The starting design is a 70-residue minibinder of three helices, set against a corrinoid adenosyltransferase (possibly just one domain of it) from unclassified Syntrophaceae.

Target: MGAEMSTLPEDMGKLAQRIGKADVDRVEDLIDRLQEEVPFPREFVYPGKNAVSAQIDVGRTVIRRAERRAAELKQKGLLNSAEIHQYLNRLADMLFTLARYAEEKG

Starting binder: DLFEELRKVLDTRDVKDKLEADFSADYKEDKDEPLKEELKIIQNEIISVLDSVMDIVIKHFKEEEKKKKN

The two are predicted to dock like this:
């Protein structure tokens, strides 16, 4: 086993990877970054305070549904992704935080 | 800075390939069509949300730039 397979540079950078820890971490870092921009949430938050945040909240609902479907398939052994559930969970929290950011900055 | 961090998460070009690879690798070759269709639906829902949110984010930051130039 002498040499590694020959792979073109573009193929190396474009080879499909799965959802992994780095993707989850990236979402978590984004959540932290957004929370720095939105100091301490108000005591009472109205989802959909403006049209922009309402659109983001709709997207959040869709992601939560996708998370539930993926979890069901994984429990049945029909989806064997290591990180997809955590990724979707963090994505939903990110969208919640982004909607609040849009309300605060809008 | 914040826009670039949002772009890294919301850019569907990279995420779409990862989701497709992840979902395709998780079923046996002999799985029936309903499972493939359900996974495709989940994938499409995720991508649609990310695209929609990315459009919102782009518009927001363009408007913020205009306000600062005034």
């Amino acid at each position: 086993m002498g040499a590694e397979m020959s792979t073109l540079p573009e193929d190396m950078g474009k080879l499909a990877q799965r959802i992994g820890k780095a993707d989850v971490d990236r979402v978590e870092d984004l959540i932290d970054r957004l929370q720095e921009e939105v100091p301490f949430p108000r005591e009472f938050v109205y989802p959909g305070k403006n049209a922009v945040s309402a659109q983001i909240d709709v997207g959040r609902t869709v992601i939560r549904r996708a998370e539930r479907r993926a979890a069901e398939l994984k429990q049945k052994g029909l989806l064997n992704s290591a990180e997809i559930h955590q990724y979707l969970n963090r994505l939903a929290d990110m969208l919640f935080t982004l909607a609040r950011y849009a309300e605060e900055k809008g | 800075d914040l826009f670039e961090e949002l772009r890294k998460v919301l850019d569907t070009r990279d995420v779409k390939d990862k989701l497709e690879a992840d979902f395709s690798a998780d079923y046996k070759e002999d799985k029936d069509e309903p499972l493939k269709e359900e996974l495709k639906i989940i994938q499409n829902e995720i991508i649609s949300v990310l695209d929609s949110v990315m459009d919102i984010v782009i518009k927001h930051f363009k408007e913020e730039e205009k306000k600062k130039k005034n």

The binder's first helix lies against target L30, R33 and L98. Its second reaches the target loops around I19 and N80, and its long third helix runs from target L73 past G59 to Q55. All structures and binding outcomes here are computed predictions, with no experiments behind them. Each mutant is made from, and compared with, the best binder so far, called the parent sequence.

## Mutant 1

Binder I56 rests on target Q55 and I56, E38 meets target L73, and D17 and A25 only graze the target. What does D17S+A25S+E38N+I56P do?

The modelled interaction gets weaker. N38 still meets target L73 and S25 hydrogen-bonds to target R18, but P56 nearly loses contact, and hydrogen bonds to target N80 and S81 disappear. Proline may disturb the third helix.

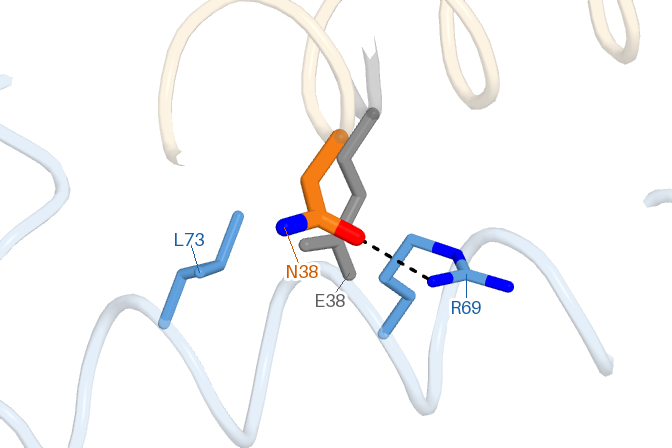
E38N near target R69 and L73, with the old side chain gray, the new one orange and target residues blue. These views use one predicted model apiece and draw its polar contacts as dashes; the discussion ignores those that don't recur across predictions.

## Mutant 2

Binder L19 lies against target I19, while A21, F61 and E64 make glancing contacts. How does L19D+A21Y+F61H+E64D fare?

It is predicted to diminish binding. Y21 reaches target I19, but D19, H61 and D64 have no lasting partners, and binder K18 loses packing. A charged aspartate is probably a poor substitute for leucine against isoleucine.

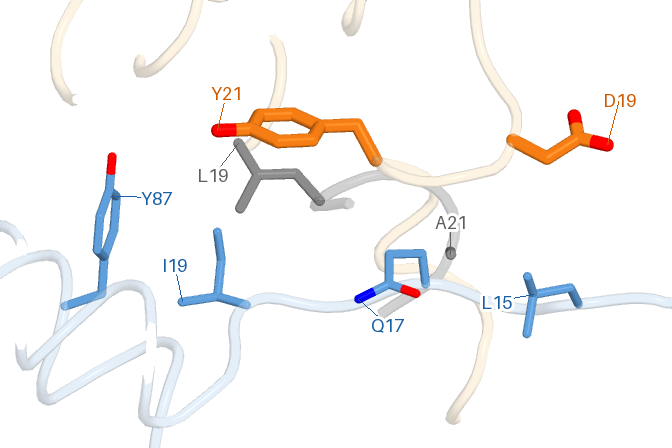
A21Y and L19D near target Q17 and I19, with the old binder overlaid on the new pose.

## Mutant 3

Binder V53 sits against target L95. What follows from V53Y alone?

The calculation strongly disfavors it. Y53 leaves target L95 for target Q55 and G59, hydrogen-bonding to their backbone, and binder I56 loses target Q55. The ring seems too large for the valine's place, and new hydrogen bonds do not compensate.

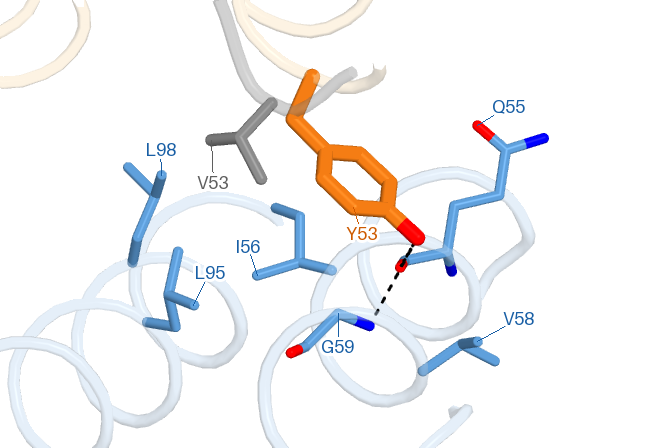
V53Y among target Q55, G59 and L95.

## Mutant 4

Binder V9 touches target R26, V27 and L30, and D26 hydrogen-bonds to the backbone of target N80. I42 meets target R69, and V53 target L95. What about V9M+D26H+I42G+V53M?

This is predicted to be very damaging. M9 reaches target L91, but H26 gives up the hydrogen bond, and G42 and M53 scarcely touch the target. Losses on two helices, plus a helix-weakening glycine, could all contribute.

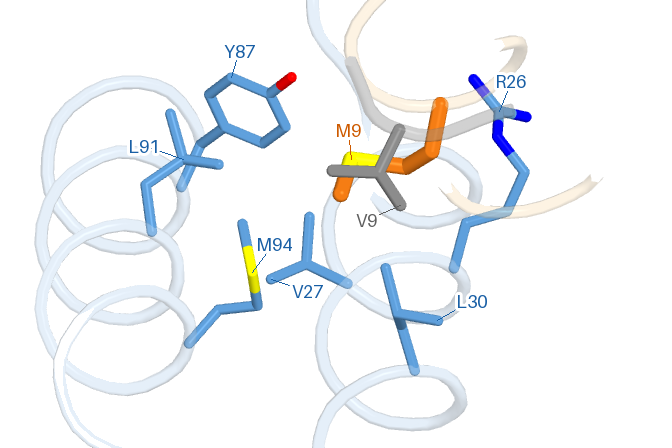
V9M near target V27, L30 and L91.

## Mutant 5

Binder V49 nestles against target G59, V62 and I63. F23 covers target L79 and I84, E38 meets target L73, and E64 brushes target K105. How does F23M+E38I+V49Y+E64D compare?

The modelled interaction gets far weaker, and no reliable binding arrangement emerges. Tyrosine may be too bulky where the helices approach closely at the target's glycine, but there are no contacts to confirm this.

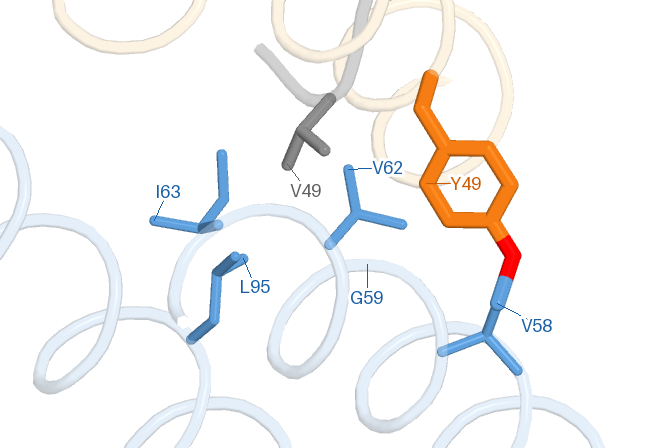
V49Y beside target G59, V62 and I63.

## Mutant 6

Binder D26 lies on target L79 and N80, hydrogen-bonding to the latter's backbone. What does D26E change?

It is predicted to boost binding, and becomes the parent sequence. E26 keeps those contacts and adds a hydrogen bond to the target N80 side chain, while binder D22, I41 and I42 gain packing. The extra methylene probably lets the same charge reach this loop more comfortably.

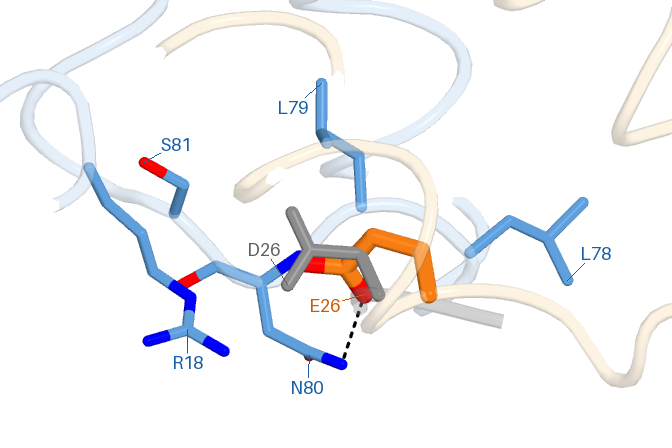
D26E beside target L79, N80 and S81.

## Mutant 7

Binder L6 touches target L30 and L98, E26 holds target N80, and A21 and A25 skim target R18. What comes of L6Y+A21T+A25L+E26N?

Predicted binding drops sharply. Y6 loses target L30, T21 and L25 find no partners, and N26 shifts toward target R18, keeping only a backbone hydrogen bond with target N80. Loosening both a nonpolar contact and the grip on the loop is a plausible cause.

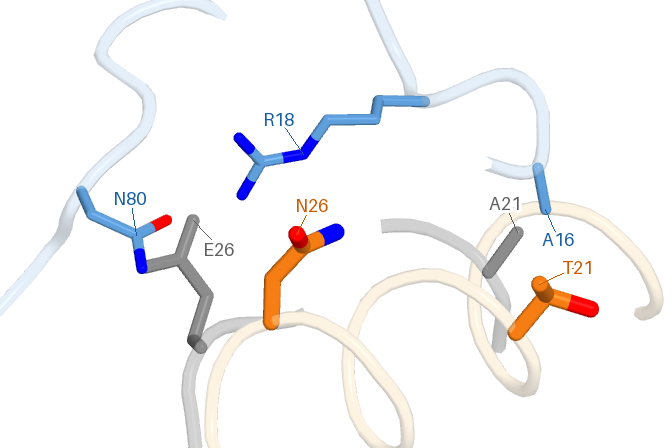
E26N and A21T near target A16, R18 and N80, with the old binder overlaid on the new pose.

## Mutant 8

Binder V49 faces target G59, V62 and I63. I41 meets target R69, F61 lies on target Y101, and L10 grazes target M94. What is the effect of L10Y+I41N+V49L+F61I?

It is heavily disfavored by the calculation, which finds no dependable pose. Even leucine may crowd position 49, although the other mutations could equally be responsible.

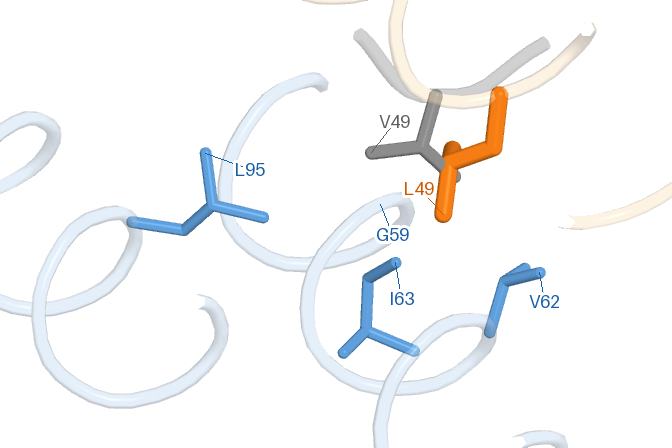
V49L near target G59, V62, I63 and L95.

## Mutant 9

Binder E5 and K18 form salt bridges with target R33 and D23, respectively. L39 touches target L73, and A21 skims target Q17 and R18. How does E5Q+K18Y+A21S+L39A do?

The mutant is predicted to diminish binding. Q5 and Y18 keep their packing but lose the salt bridges, S21 changes little, and A39 hardly reaches target L73. Binder E26 also loses its bond to the target N80 backbone. The cost is probably shared among these losses.

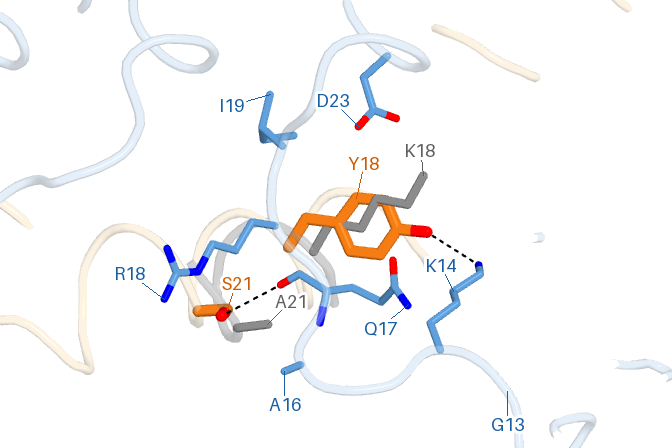
K18Y and A21S near target Q17, R18, I19 and D23.

## Mutant 10

Binder E5 pairs with target R33, and L6 touches target L30 and L98. I42 lies on target R69 and A70, and V49 on target G59, V62 and I63. What happens with E5L+L6F+I42K+V49I?

The modelled interaction gets much weaker. F6 keeps its partners, but L5 loses the salt bridge, K42 loses target A70, and I49 loses target I63. Lysine also brings positive charge against target R69, where repulsion is likely.

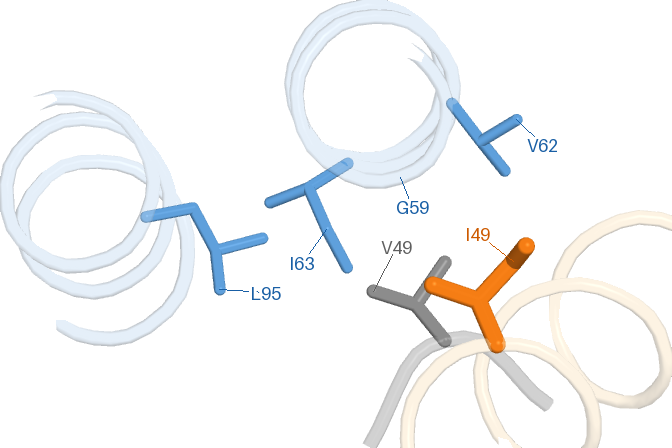
V49I against target G59, V62 and I63.

## Mutant 11

Binder E45 forms a salt bridge with target R69. K8 touches target R26, L50 target L91, and I56 target Q55. Where does K8P+E45Y+L50I+I56M lead?

It is predicted to be severely damaging. Y45 packs but cannot form the salt bridge, and P8 and I50 make only faint contact, though M56 gains target I56. Proline may also distort the first helix, where L6 loses target L98.

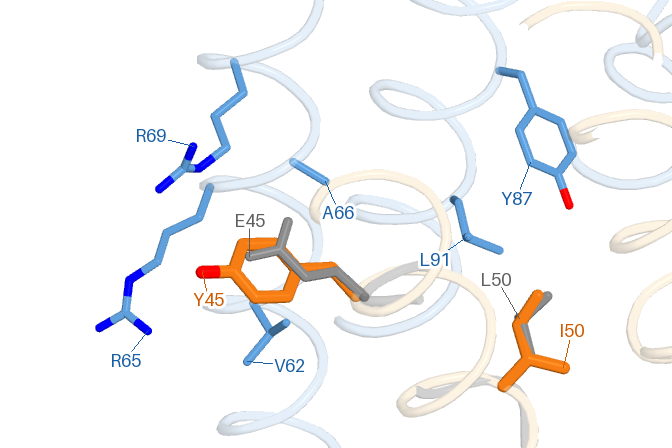
E45Y and L50I near target R65, R69 and L91.

## Mutant 12

Binder P34, early in the third helix, has no lasting target contact. What does P34E do?

It is predicted to be tolerated, with little change, and the parent sequence stays. E34 finds no partner either, which probably explains the indifference.

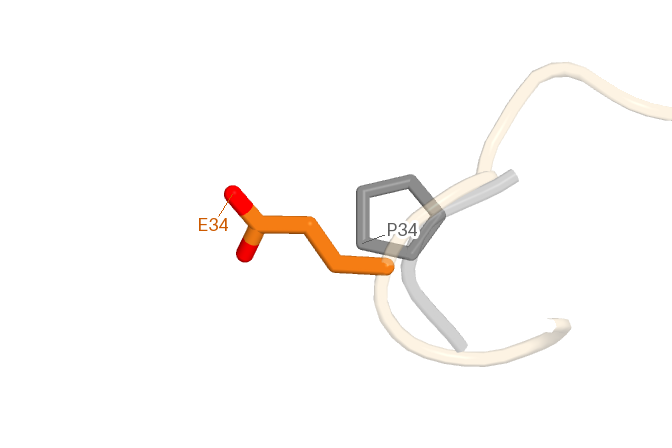
P34E, with no target residue close enough to draw.

## Mutant 13

Binder D55 also lacks a regular partner. What is the effect of reversing its charge with D55R?

Predicted binding is about the same, so the mutation is not kept. R55 stays clear of the target, apparently too distant for its charge to matter.

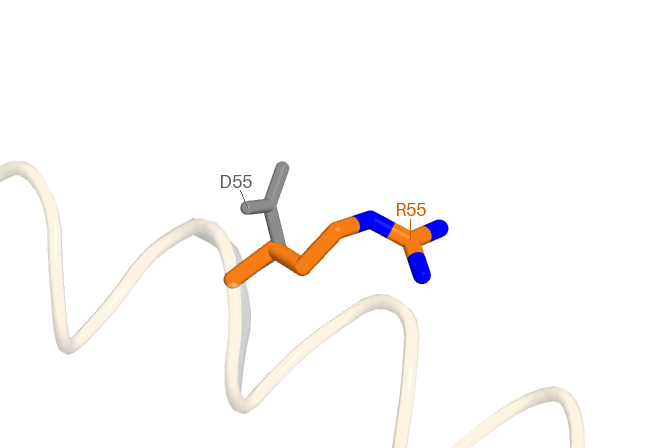
D55R, with no target residue near enough to show.

## Mutant 14

Binder L35 and L39 meet target L73, I42 lies on target R69 and A70, and I46 touches target L88. How does L35V+L39M+I42A+I46Y fare?

The calculation disfavors it by a wide margin and cannot place the binder with confidence. Shrinking two side chains while enlarging another may spoil the fit of the third helix, though no single mutation can be blamed.

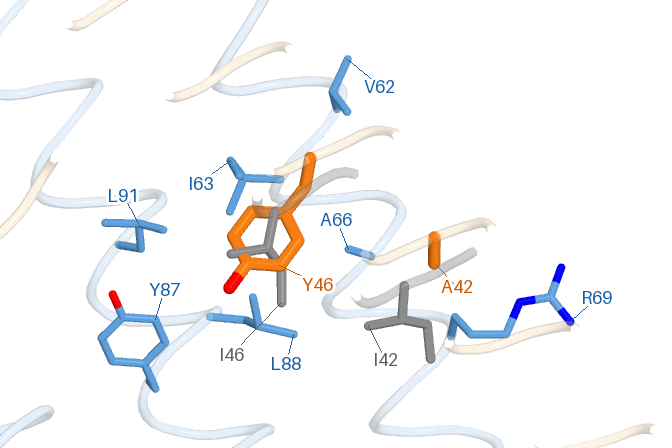
I46Y and I42A near target I63, R69, Y87 and L88.

## Mutant 15

Binder D14 sits near the like-charged target D23. L19 touches target I19, F23 target L79 and I84, and I46 target L88. What results from D14T+L19V+F23N+I46L?

The modelled interaction weakens. T14 removes the like-charge pairing and L46 adds target Y87, but V19 only grazes target I19 and N23 loses contact. The lost nonpolar packing on the second helix likely outweighs the gains.

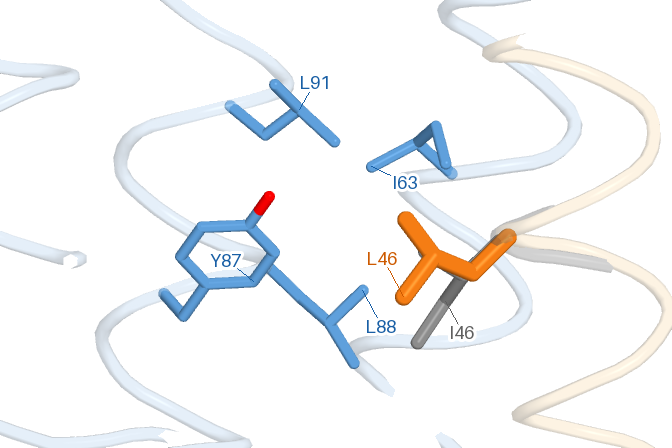
I46L among target I63, Y87, L88 and L91.

## Mutant 16

Binder L2 touches target R33, L34 and Y101, and E38 now forms a salt bridge with target R69. I56 meets target Q55, and A25 brushes target R18. What about L2F+A25E+E38S+I56S?

It is predicted to be damaging. S56 hydrogen-bonds to target Q55 and E25 stays peripheral, but F2 loses target R33, S38 loses the salt bridge, and binder L6 leaves target L30. The new hydrogen bond seems too little to make up for this.

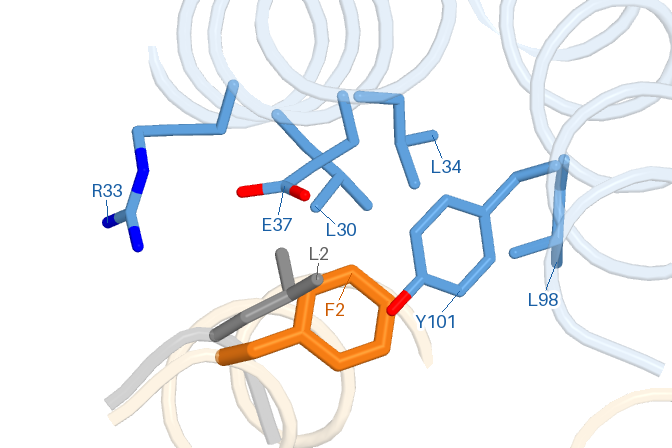
L2F near target R33, L34 and Y101.

## Mutant 17

Binder D1 grazes target R33, while E29, D32 and H60 have no consistent partners. What does D1S+E29R+D32S+H60F bring?

It is predicted to be advantageous, and all four mutations enter the parent sequence. F60 packs against target Y101, A102, K105 and G106, whereas S1, R29 and S32 touch little or nothing. The ring's new nonpolar contact is the likeliest reason, but it is not tested alone, and the other mutations remove negative charge.

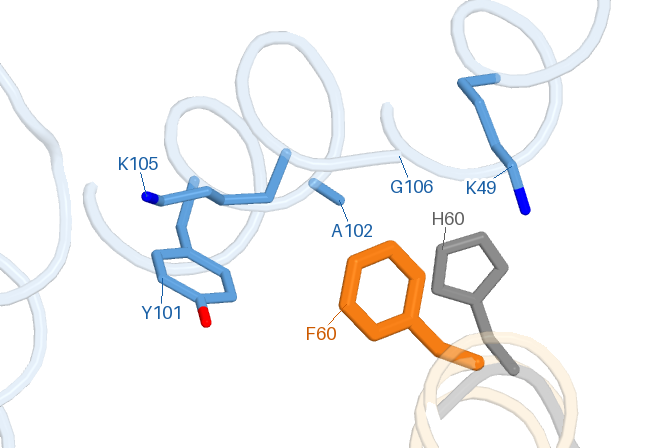
H60F beside target Y101, A102, K105 and G106.

## Mutant 18

Binder I41 leans on target R69. How does I41T compare?

The calculation is essentially neutral, and the parent sequence is unchanged. T41 still touches target R69, suggesting that a smaller, more polar branched side chain serves just as well here.

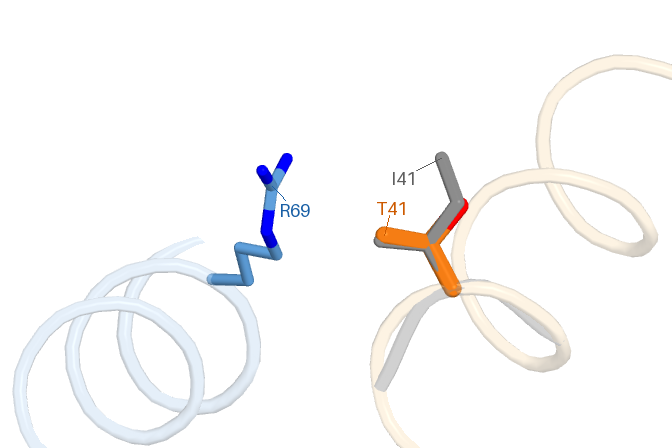
I41T beside target R69.

## Mutant 19

Binder I46 touches target L88. In this parent sequence E5 only brushes target L30 and R33, A25 target R18, and D30 target L78. What does E5Q+A25D+D30G+I46M do?

Predicted binding hardly moves, and the mutations are not carried forward. Q5 hydrogen-bonds to target R33, D25 forms a salt bridge with target R18, M46 adds target I63, Y87 and L91, and G30 loses contact. These contacts do not explain the tie, though glycine's cost to the helix might offset the gains.

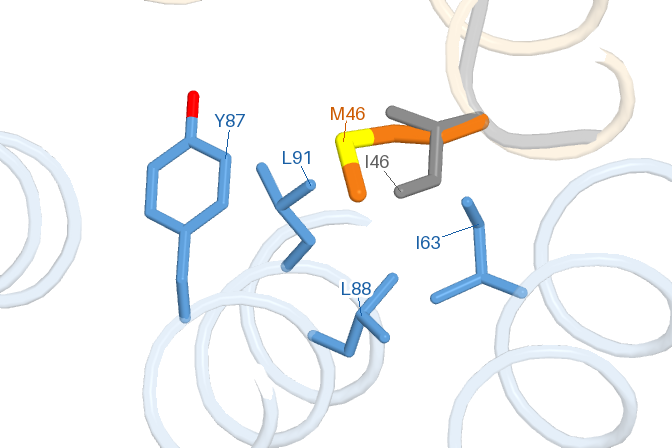
I46M among target I63, Y87, L88 and L91.

## The resulting design

The best design is mutant 17, which carries D1S+D26E+E29R+D32S+H60F. It is predicted to bind better than the starting design, and its interface is modelled with confidence.

Final binder: SLFEELRKVLDTRDVKDKLEADFSAEYKRDKSEPLKEELKIIQNEIISVLDSVMDIVIKFFKEEEKKKKN

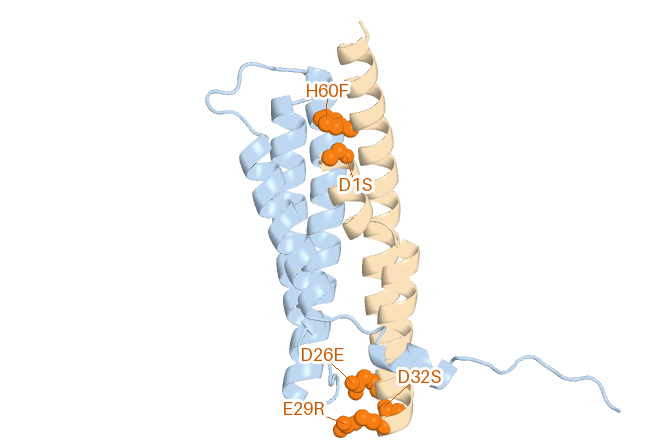
The final complex, with the target pale blue, the binder pale orange and the mutated side chains as orange spheres.

## What this target wants

The predictions favor aliphatic side chains along the third helix, at binder positions 39, 42, 46, 49, 50 and 53. Valine suits position 53, against target L95, and position 49, opposite target G59. Every mutant enlarging either fares far worse, although only V53Y is tested alone.

Elsewhere they favor nonpolar packing by binder L2, L6 and V9 around target L30 and L34, by L19 and F23 on the target loops, and probably by F60 beside target Y101. Glutamate at binder position 26, reaching target N80, is the one gain traced to a single mutation. Complementary charges also appear worth keeping: binder K18 opposite target D23, and E38 and E45 opposite target R69.

Binder positions 34, 41 and 55 tolerate the mutations tried. The predictions argue against bulk where the helices meet closely and, less directly, against proline within the contact helices, positive charge facing target R69, and trading nonpolar packing for polar side chains.